# Editing a nanobody against Symbiodinium SARED1

Target, SARED1 from Symbiodinium (possibly a single domain of the protein): MRAFAPILAGFFVQQVWATKPAVVVSGATGRTGSLVYKDLKATGQYEVRAFVRNATKAKAVLGCTSCNETEGIFVGDVSEPETLKAVMAGADTLVITTSSVPVCTGSLPFPMKKCHYPKGGEPKEVDWLGTKAQIDAFGFSGGSMATKQLLYVSTMGTTTPDNFLDKLDKGWTSFYHLQAEADVMSSGIPFTIAA

Starting nanobody (VHH): QVQLVETGGGLVQAGGSLRLSCAASGNISNFDVMGWFRQAPGKQRELVAAIFSSGSTNYADSVKGRFTISRDNTKGSVYLQMNSLKPEDTAVYYCAALLYKSITSRYSYWGRGTQVTVSS

Computed backbone of the complex, before any changes:
């Protein structure tokens, strides 16, 4: 790797006149997505695009100024597939970090904590159908299929006990995650599912 | 670690029946959901049927009334009874399961698949 650095520095200077690999990070204002976005940006090696639902949160989390396409920030919603087209155009890599996120109230002890999914943010819409919409937009986005890769992040935070959400929705979150993984596996795009 | 192993696939004539079985290796039987997916060549991998730890079931419209999913929670096994088979049911059938293993992670497991071929 370091033996390639001087050679890649020479090729990197020449490749400044060629397009950097484009990487889309969805869910980029989430805990996982923001870390992925920032790490990729810090390398300087990629054209990093963020797909976010809320430009105000993007300012706070990602530190963008205008938080628009001139900074690589694309505002949209996975439930509105047409909003995915611009961010996916010509992209080489898609990193899916979108996930339904319950809103929990109070300091009640687990498992008595009160939680619900916001309207339009339920596991079916976000975890399954939203993942499918991203895969479809990425697969039809143009660019070289030889360079396309798909990373689906299935890792969950550890501050909430694992079974509470499935108990709340009786296993439906788990069901929709399996369907999202089926869509990744059958997309025809080289993929990795990160657990 | 845990591996899902499908059995019971094969060649059958249209109108016939097959029973698929899937067992988890290792000492795990408490999956939150288990199910069957299928994939024909050039097609998406699609849900066929799922069964939750509660016993509730979900079926694809194309198989309702013909296929029955069941599970044995004590063995961590899932079964698919397929009746009135059609050539359109020809696919590789995959067993899948998902488990919260601890406070730290959610794990999905997929089998390698078993071929079902329905001849006209």
């Amino acid at each position: 790797m370091r033996a390639f650095a001087p050679i890649l520095a020479g090729f990197f200077v020449q490749q400044v006149w060629a397009t950097k690999p484009a990487v889309v990070v969805s869910g980029a204002t989430g805990r996982t997505g923001s870390l992925v976005y920032k790490d990729l940006k810090a390398t300087g090696q990629y054209e990093v695009r963020a797909f976010v639902r809320n430009a105000t949160k993007a300012k706070a989390v990602l530190g963008c100024t205008s938080c628009n396409e001139t900074e690589g920030i694309f505002v949209g919603d996975v439930s509105e597939p047409e909003t995915l087209k611009a961010v996916m155009a010509g992209a080489d890599t898609l990193v899916i970090t979108t996930s339904s996120v319950p809103v929990c109230t109070g300091s009640l002890p687990f498992p008595m904590k009160k939680c619900h999914y916001p309207k339009g943010g339920e596991p079916k819409e976000v975890d399954w159908l939203g993942t499918k919409a991203q895969i479809d937009a990425f697969g039809f986005s143009g660019g070289s299929m030889a360079t396309k890769q798909l990373l689906y992040v299935s890792t969950m935070g550890t501050t909430t006990p694992d079974n509470f959400l499935d108990k709340l929705d009786k296993g439906w979150t788990s069901f929709y995650h399996l369907q999202a993984e089926a869509d990744v596996m059958s997309s025809g795009i080289p993929f990795t599912i990160a657990a | 670690q845990v591996q899902l192993v499908e059995t019971g696939g094969g060649l059958v004539q249209a109108g016939g029946s097959l029973r698929l079985s899937c067992a988890a290796s290792g000492n795990i039987s408490n999956f939150d959901v288990m199910g069957w997916f299928r994939q024909a060549p050039g097609k998406q991998r699609e849900l066929v049927a799922a069964i939750f730890s509660s016993g509730s079931t979900n079926y694809a419209d194309s198989v309702k009334g013909r296929f029955t999913i069941s599970r044995d929670n004590t063995k961590g096994s899932v079964y698919l009874q397929m009746n009135s088979l059609k050539p359109e049911d020809t696919a590789v059938y995959y067993c899948a399961a998902l488990l919260y293993k601890s406070i730290t992670s959610r794990y999905s497991y997929w089998g390698r698949g078993t071929q079902v071929t329905v001849s006209s």

The site is a largely helical surface running from target Trp172 to Ser186, flanked by loop residues such as Ser154 and Met156. Binder framework residues Phe37, Leu47 and Trp110 cover target Phe175, Leu178 and Ala182, with help from the binding loops (CDRs). CDR3 also reaches target His177, Glu181 and the neighbouring loops.

Residues are numbered sequentially along each chain, without an antibody numbering scheme. All structures and outcomes here are computed predictions, and none has been checked by experiment. Each round edits the running best and is compared with it.

## Round 1: p.Arg106Tyr and p.Tyr107Ser

These CDR3 substitutions are predicted to enhance affinity for the target. Binder Arg106 hydrogen-bonds to target His177 and the Ser154 backbone. Tyr106 instead rests against those two residues and hydrogen-bonds to target Tyr152 and Glu181, so a ring with a polar tip seems to suit this spot. Position 107 has no lasting contact before or after, though the pairing prevents crediting either edit alone. Both carry forward.

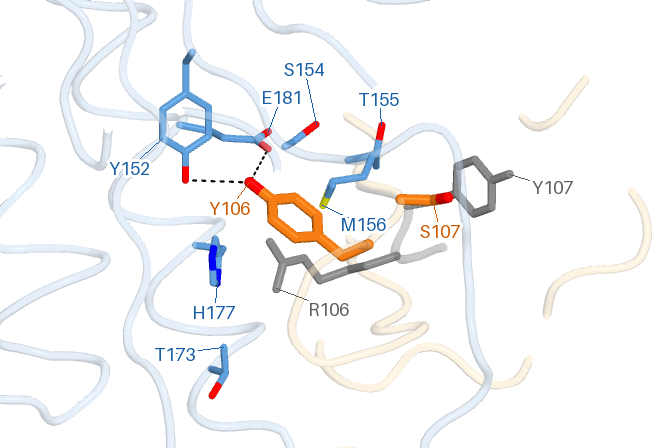
p.Arg106Tyr and p.Tyr107Ser near target Tyr152, Ser154, His177 and Glu181, with old side chains in gray, new ones in orange and target residues in blue. Throughout, dashed lines are the polar contacts of just the one model drawn; the text follows the consensus of the predictions, so the two can differ.

## Round 2: p.Ser108Arg

The computed outcome of p.Ser108Arg is a strongly destabilized complex. Binder Ser108, in CDR3, hydrogen-bonds to target Glu181. Arginine could in principle pair with that carboxylate, but the variant has no reliable docking position. The long side chain may not fit where serine does. Ser108 stays.

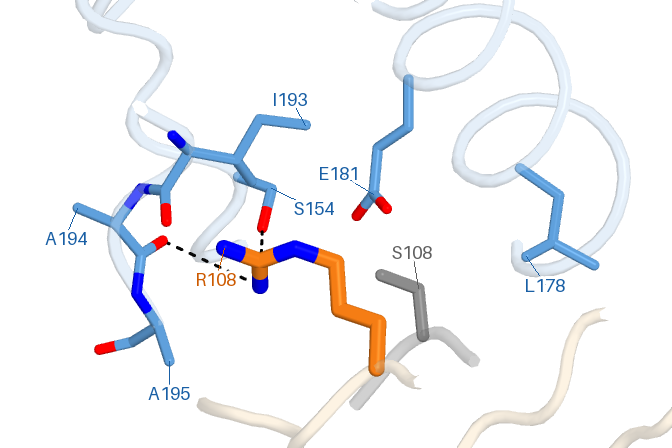
p.Ser108Arg with target Ser154, Leu178 and Glu181.

## Round 3: p.Asn58Gly and p.Tyr106Trp

With both edits present, the binder's hold is expected to loosen sharply. Binder Asn58, in CDR2, only grazes target Trp172 and Phe175, while Tyr106 bonds to target Tyr152 and Glu181. The variant cannot be placed with confidence. Tryptophan adds bulk and lacks the hydroxyl, and glycine adds backbone flexibility, so either could be responsible. Neither is kept.

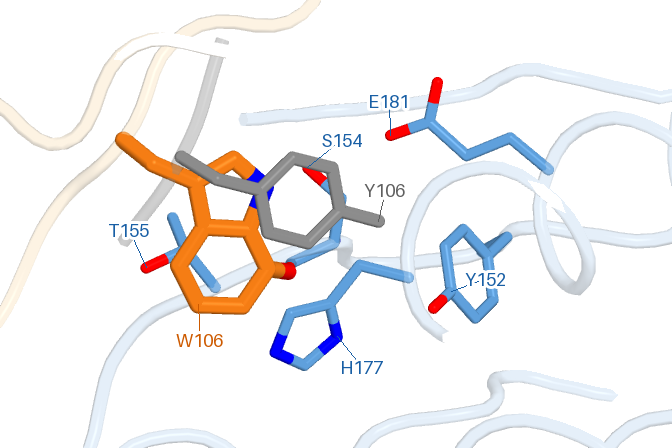
p.Tyr106Trp with target Tyr152, Ser154, His177 and Glu181.

## Round 4: p.Val33Leu and p.Ala96Tyr

These substitutions greatly reduce predicted affinity. Binder Val33 in CDR1 and Ala96 in CDR3 both touch target Leu178, and Val33 also meets Ser174. With both enlarged, no dependable binding arrangement emerges. Crowding around Leu178 is a plausible cause, although the two effects cannot be separated. The running best stands.

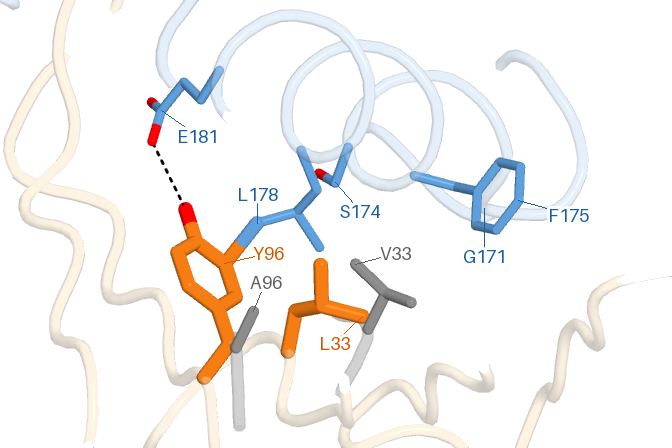
p.Val33Leu and p.Ala96Tyr with target Ser174, Phe175 and Leu178.

## Round 5: p.Tyr100Phe and p.Ile103Tyr

Together these CDR3 edits stabilize the modelled complex. In the running best, binder Tyr100 only brushes target Asp166, Thr173 and Ser174. Phe100 settles against Met156 and Ser174, with the methionine offering a natural partner for a nonpolar ring. Binder Ile103 has no steady contact, and Tyr103 just reaches target Pro161. This round cannot apportion the gain, and both edits carry forward.

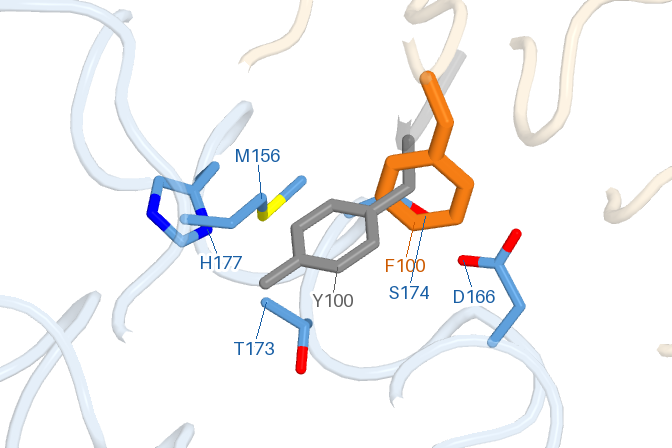
p.Tyr100Phe with target Met156, Asp166, Thr173 and Ser174.

## Round 6: p.Phe100His and p.Tyr106Asn

With these edits, the predicted hold loosens. Binder His100 keeps the contact with target Met156 and adds hydrogen bonds to Asp166 and Ser174. Binder Asn106 bonds to target Ser154 but gives up tyrosine's bonds to Tyr152 and Glu181 and its broad ring contact.

Elsewhere, binder Tyr103 gains contact with target Thr159, and binder Thr104 loses its backbone bond to target Met156. The new polar contacts appear not to repay the losses. Both edits are dropped.

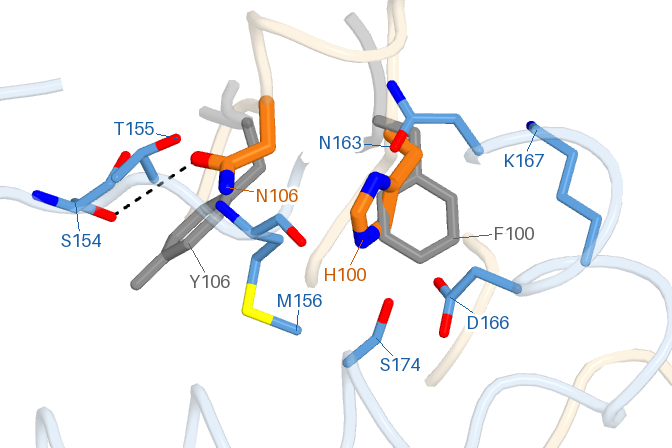
p.Tyr106Asn and p.Phe100His with target Ser154, Met156, Asp166 and Ser174.

## Round 7: p.Tyr106Phe

The p.Tyr106Phe substitution is predicted to reduce affinity markedly. The binder's ring still lies against target Ser154, Met156 and His177, but the hydrogen bonds to Tyr152 and Glu181 disappear. The bonds from binder Gln44 to target Ser186 and from binder Thr104 to target Met156 also go. Since only a hydroxyl has been removed, that group probably helps seat the binder as a whole. Tyr106 stays.

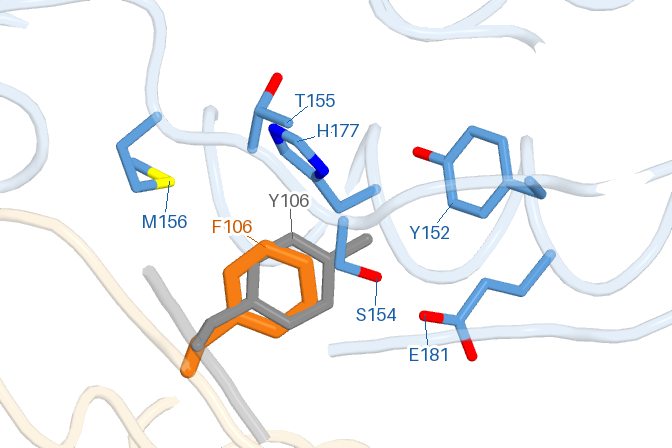
p.Tyr106Phe with target Tyr152, Ser154, Met156, His177 and Glu181.

## Round 8: p.Phe100Tyr

This reversal leaves the computed stability of the complex about the same. Either binder ring contacts target Met156, with tyrosine touching Leu165 in place of Ser174. A hydroxyl seems to matter little here, which suggests that removing it does not by itself explain the gain in round 5. Phe100 remains.

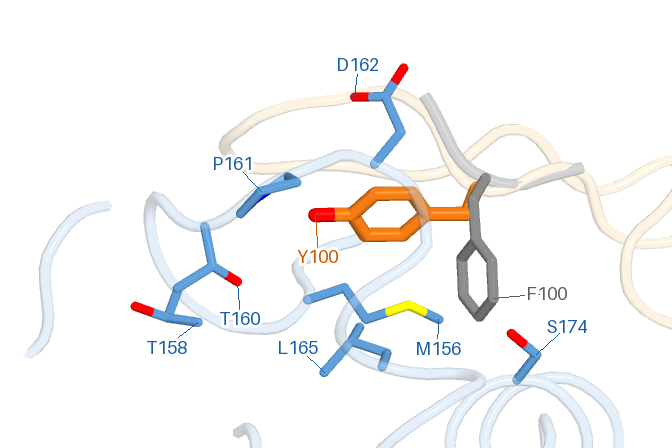
p.Phe100Tyr with target Met156, Leu165 and Ser174.

## Round 9: p.Asp32Glu and p.Thr104Ile

With both edits present, the binder's grip is expected to hold roughly steady. In CDR1, binder Glu32 sits near target Asp166 just as Asp32 does, preserving the like-charge pairing. In CDR3, Ile104 keeps the backbone bond to target Met156, loses threonine's bond to Thr155 and touches target Arg31. Binder Tyr103 also meets target Thr160. These exchanges may simply balance, and neither edit is adopted.

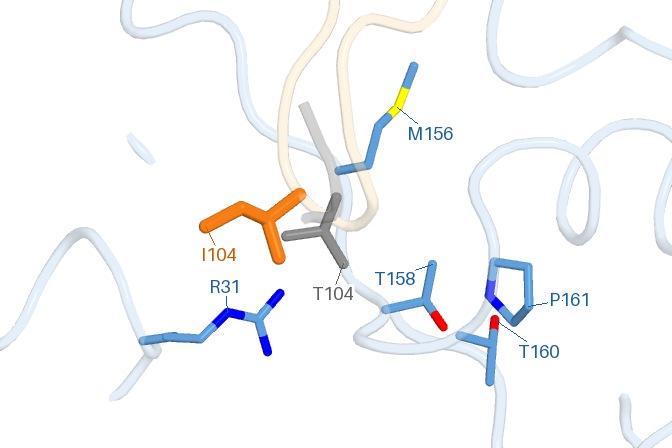
p.Thr104Ile with target Arg31, Met156 and Thr160.

## Round 10: p.Tyr106Trp and p.Ser108Gly

These substitutions cause a large drop in predicted affinity. Binder Tyr106 and Ser108 both hydrogen-bond to target Glu181, and the edits remove both hydroxyls. No credible bound position is found. Loss of that anchoring is a reasonable inference, though tryptophan's bulk could also contribute. The running best is unchanged.

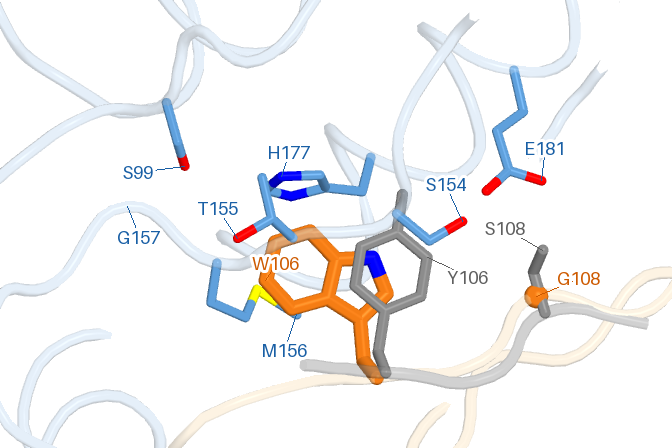
p.Tyr106Trp and p.Ser108Gly, laid onto the earlier design's pose, with target Ser154, Met156, His177 and Glu181.

## Round 11: p.Thr104Ile

On its own, p.Thr104Ile leaves the modelled complex about as stable as before. Binder Thr104's backbone bonds to target Thr155 and Met156 give way to faint contacts along that loop, while binder Tyr103 again reaches target Thr160. Those bonds therefore look dispensable in this setting. Thr104 remains.

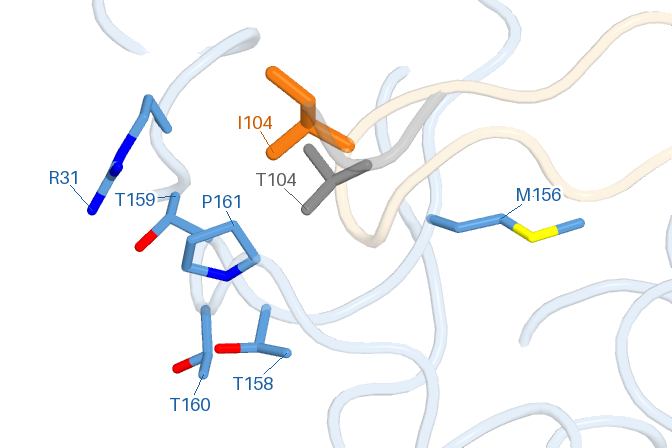
p.Thr104Ile with target Met156, Thr158 and Thr160.

## Round 12: p.Thr104Ser and p.Tyr106Thr

With these edits, the predicted hold loosens severely. Binder Thr104 and Tyr106 both engage target Thr155 and Met156, whereas the variant has no trustworthy placement. Threonine at 106 retains a hydroxyl but is probably too short to reach target Tyr152 and Glu181. That reading fits round 7, although Ser104 is not tested alone. Both edits are discarded.

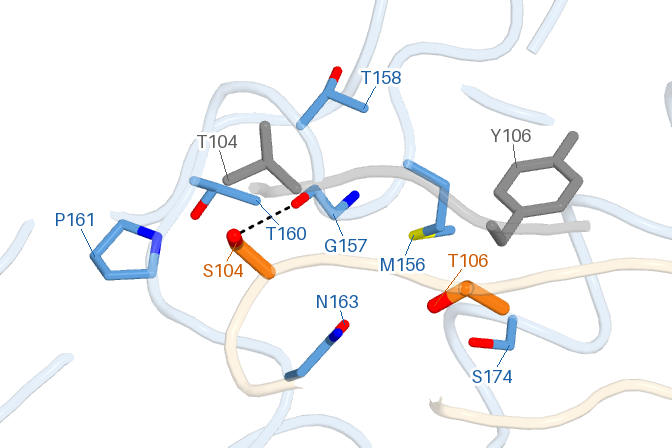
p.Tyr106Thr and p.Thr104Ser with target Met156, Thr158 and Ser174.

## Round 13: p.Phe52Tyr

The p.Phe52Tyr substitution is predicted to reduce affinity greatly. Binder Phe52, in CDR2, nestles against target Gly171, Trp172 and Phe175. With tyrosine, the docking becomes uncertain, leaving no new contacts to explain the result. This largely aromatic patch may offer neither room nor a partner for a hydroxyl. Phe52 stays.

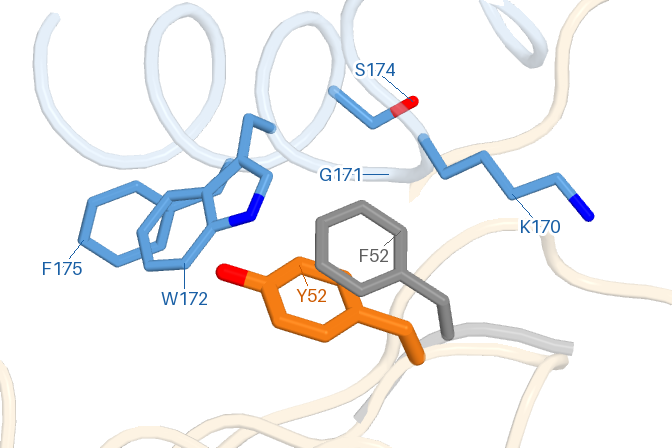
p.Phe52Tyr with target Gly171, Trp172 and Phe175.

## Round 14: p.Leu98Arg

The computed outcome of p.Leu98Arg is a more stable complex. Binder Leu98, in CDR3, touches target Ser174 and Leu178. Arg98 keeps both contacts and adds His177, a hydrogen bond to Ser154 and a salt bridge with Glu181. Its hydrocarbon stem appears to stand in for leucine while its charged tip reaches polar partners.

Meanwhile, binder Val33 shifts from target Leu178 to Phe175, binder Thr104 loses its backbone bond to target Met156, and binder Tyr106 leaves target Ser154. The edit carries forward.

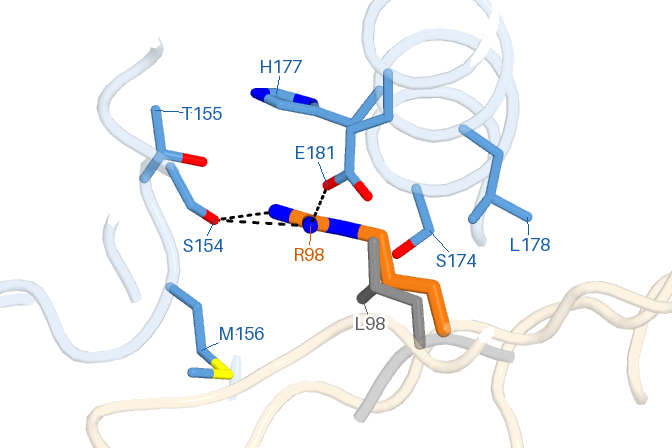
p.Leu98Arg with target Ser154, Ser174, His177, Leu178 and Glu181.

## Round 15: p.Arg98Lys and p.Tyr103Leu

With both edits present, the binder's grip is expected to stay much the same. Binder Lys98 reproduces arginine's contacts, including the bond to target Ser154 and the salt bridge with Glu181. Binder Tyr103 skims target Thr158, Leu103 skims Met156, and binder Tyr106 regains target His177. A long, positive side chain at 98 seems to be the shared useful feature. Neither edit is adopted.

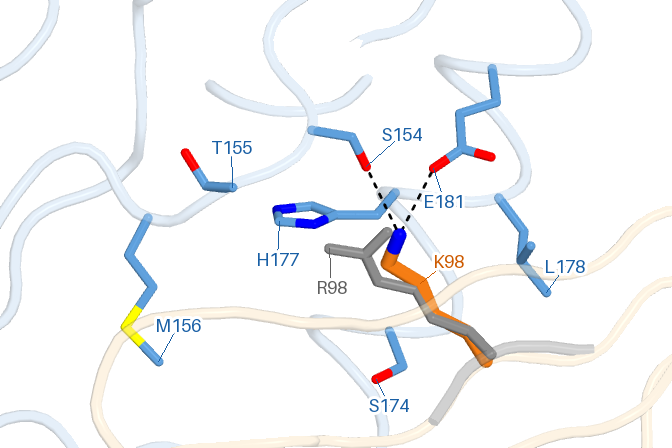
p.Arg98Lys with target Ser154, His177, Leu178 and Glu181.

## The best design

The overall best comes from round 14 and is predicted to bind far better than the start, with a confidently modelled interface. It carries p.Leu98Arg, p.Tyr100Phe, p.Ile103Tyr, p.Arg106Tyr and p.Tyr107Ser.

Final sequence: QVQLVETGGGLVQAGGSLRLSCAASGNISNFDVMGWFRQAPGKQRELVAAIFSSGSTNYADSVKGRFTISRDNTKGSVYLQMNSLKPEDTAVYYCAARLFKSYTSYSSYWGRGTQVTVSS

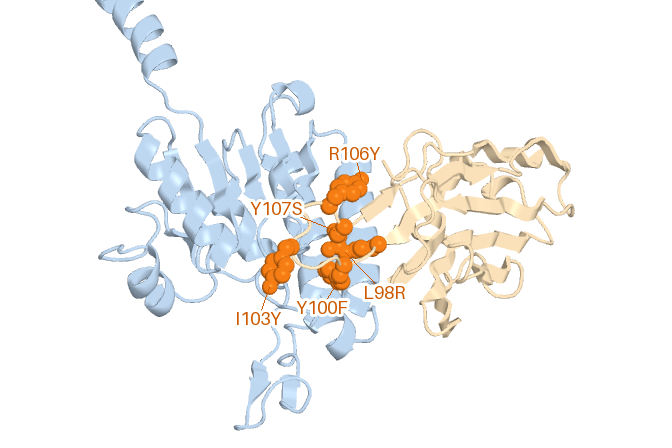
The whole final complex, with the target in pale blue, the binder in pale orange and side chains that differ from the start as orange spheres.

## What this target wants from a binder

The predictions favor nonpolar cover over target Trp172, Phe175, Leu178 and Ala182, supplied by binder Phe37, Leu47, Phe52 and Trp110 alongside compact Val33, Ala50 and Ala96. Binder Gln44 and Arg45 add hydrogen bonds to target Ser186.

At target Glu181, they favor a long, positive side chain from binder position 98, with hydrogen bonds from Ser108 and Trp110. Tyrosine is the preferred residue tried at 106, and every design replacing it fares worse. Its bonds to target Tyr152 and Glu181 are absent from the final model, however, where it only rests against Met156, so the reason remains uncertain.

Binder position 100 accepts phenylalanine or tyrosine, and 104 accepts threonine or isoleucine. The predictions argue against arginine at 108, tyrosine at 52, losing the tyrosine hydroxyl at 106, and enlarging 33 and 96 together.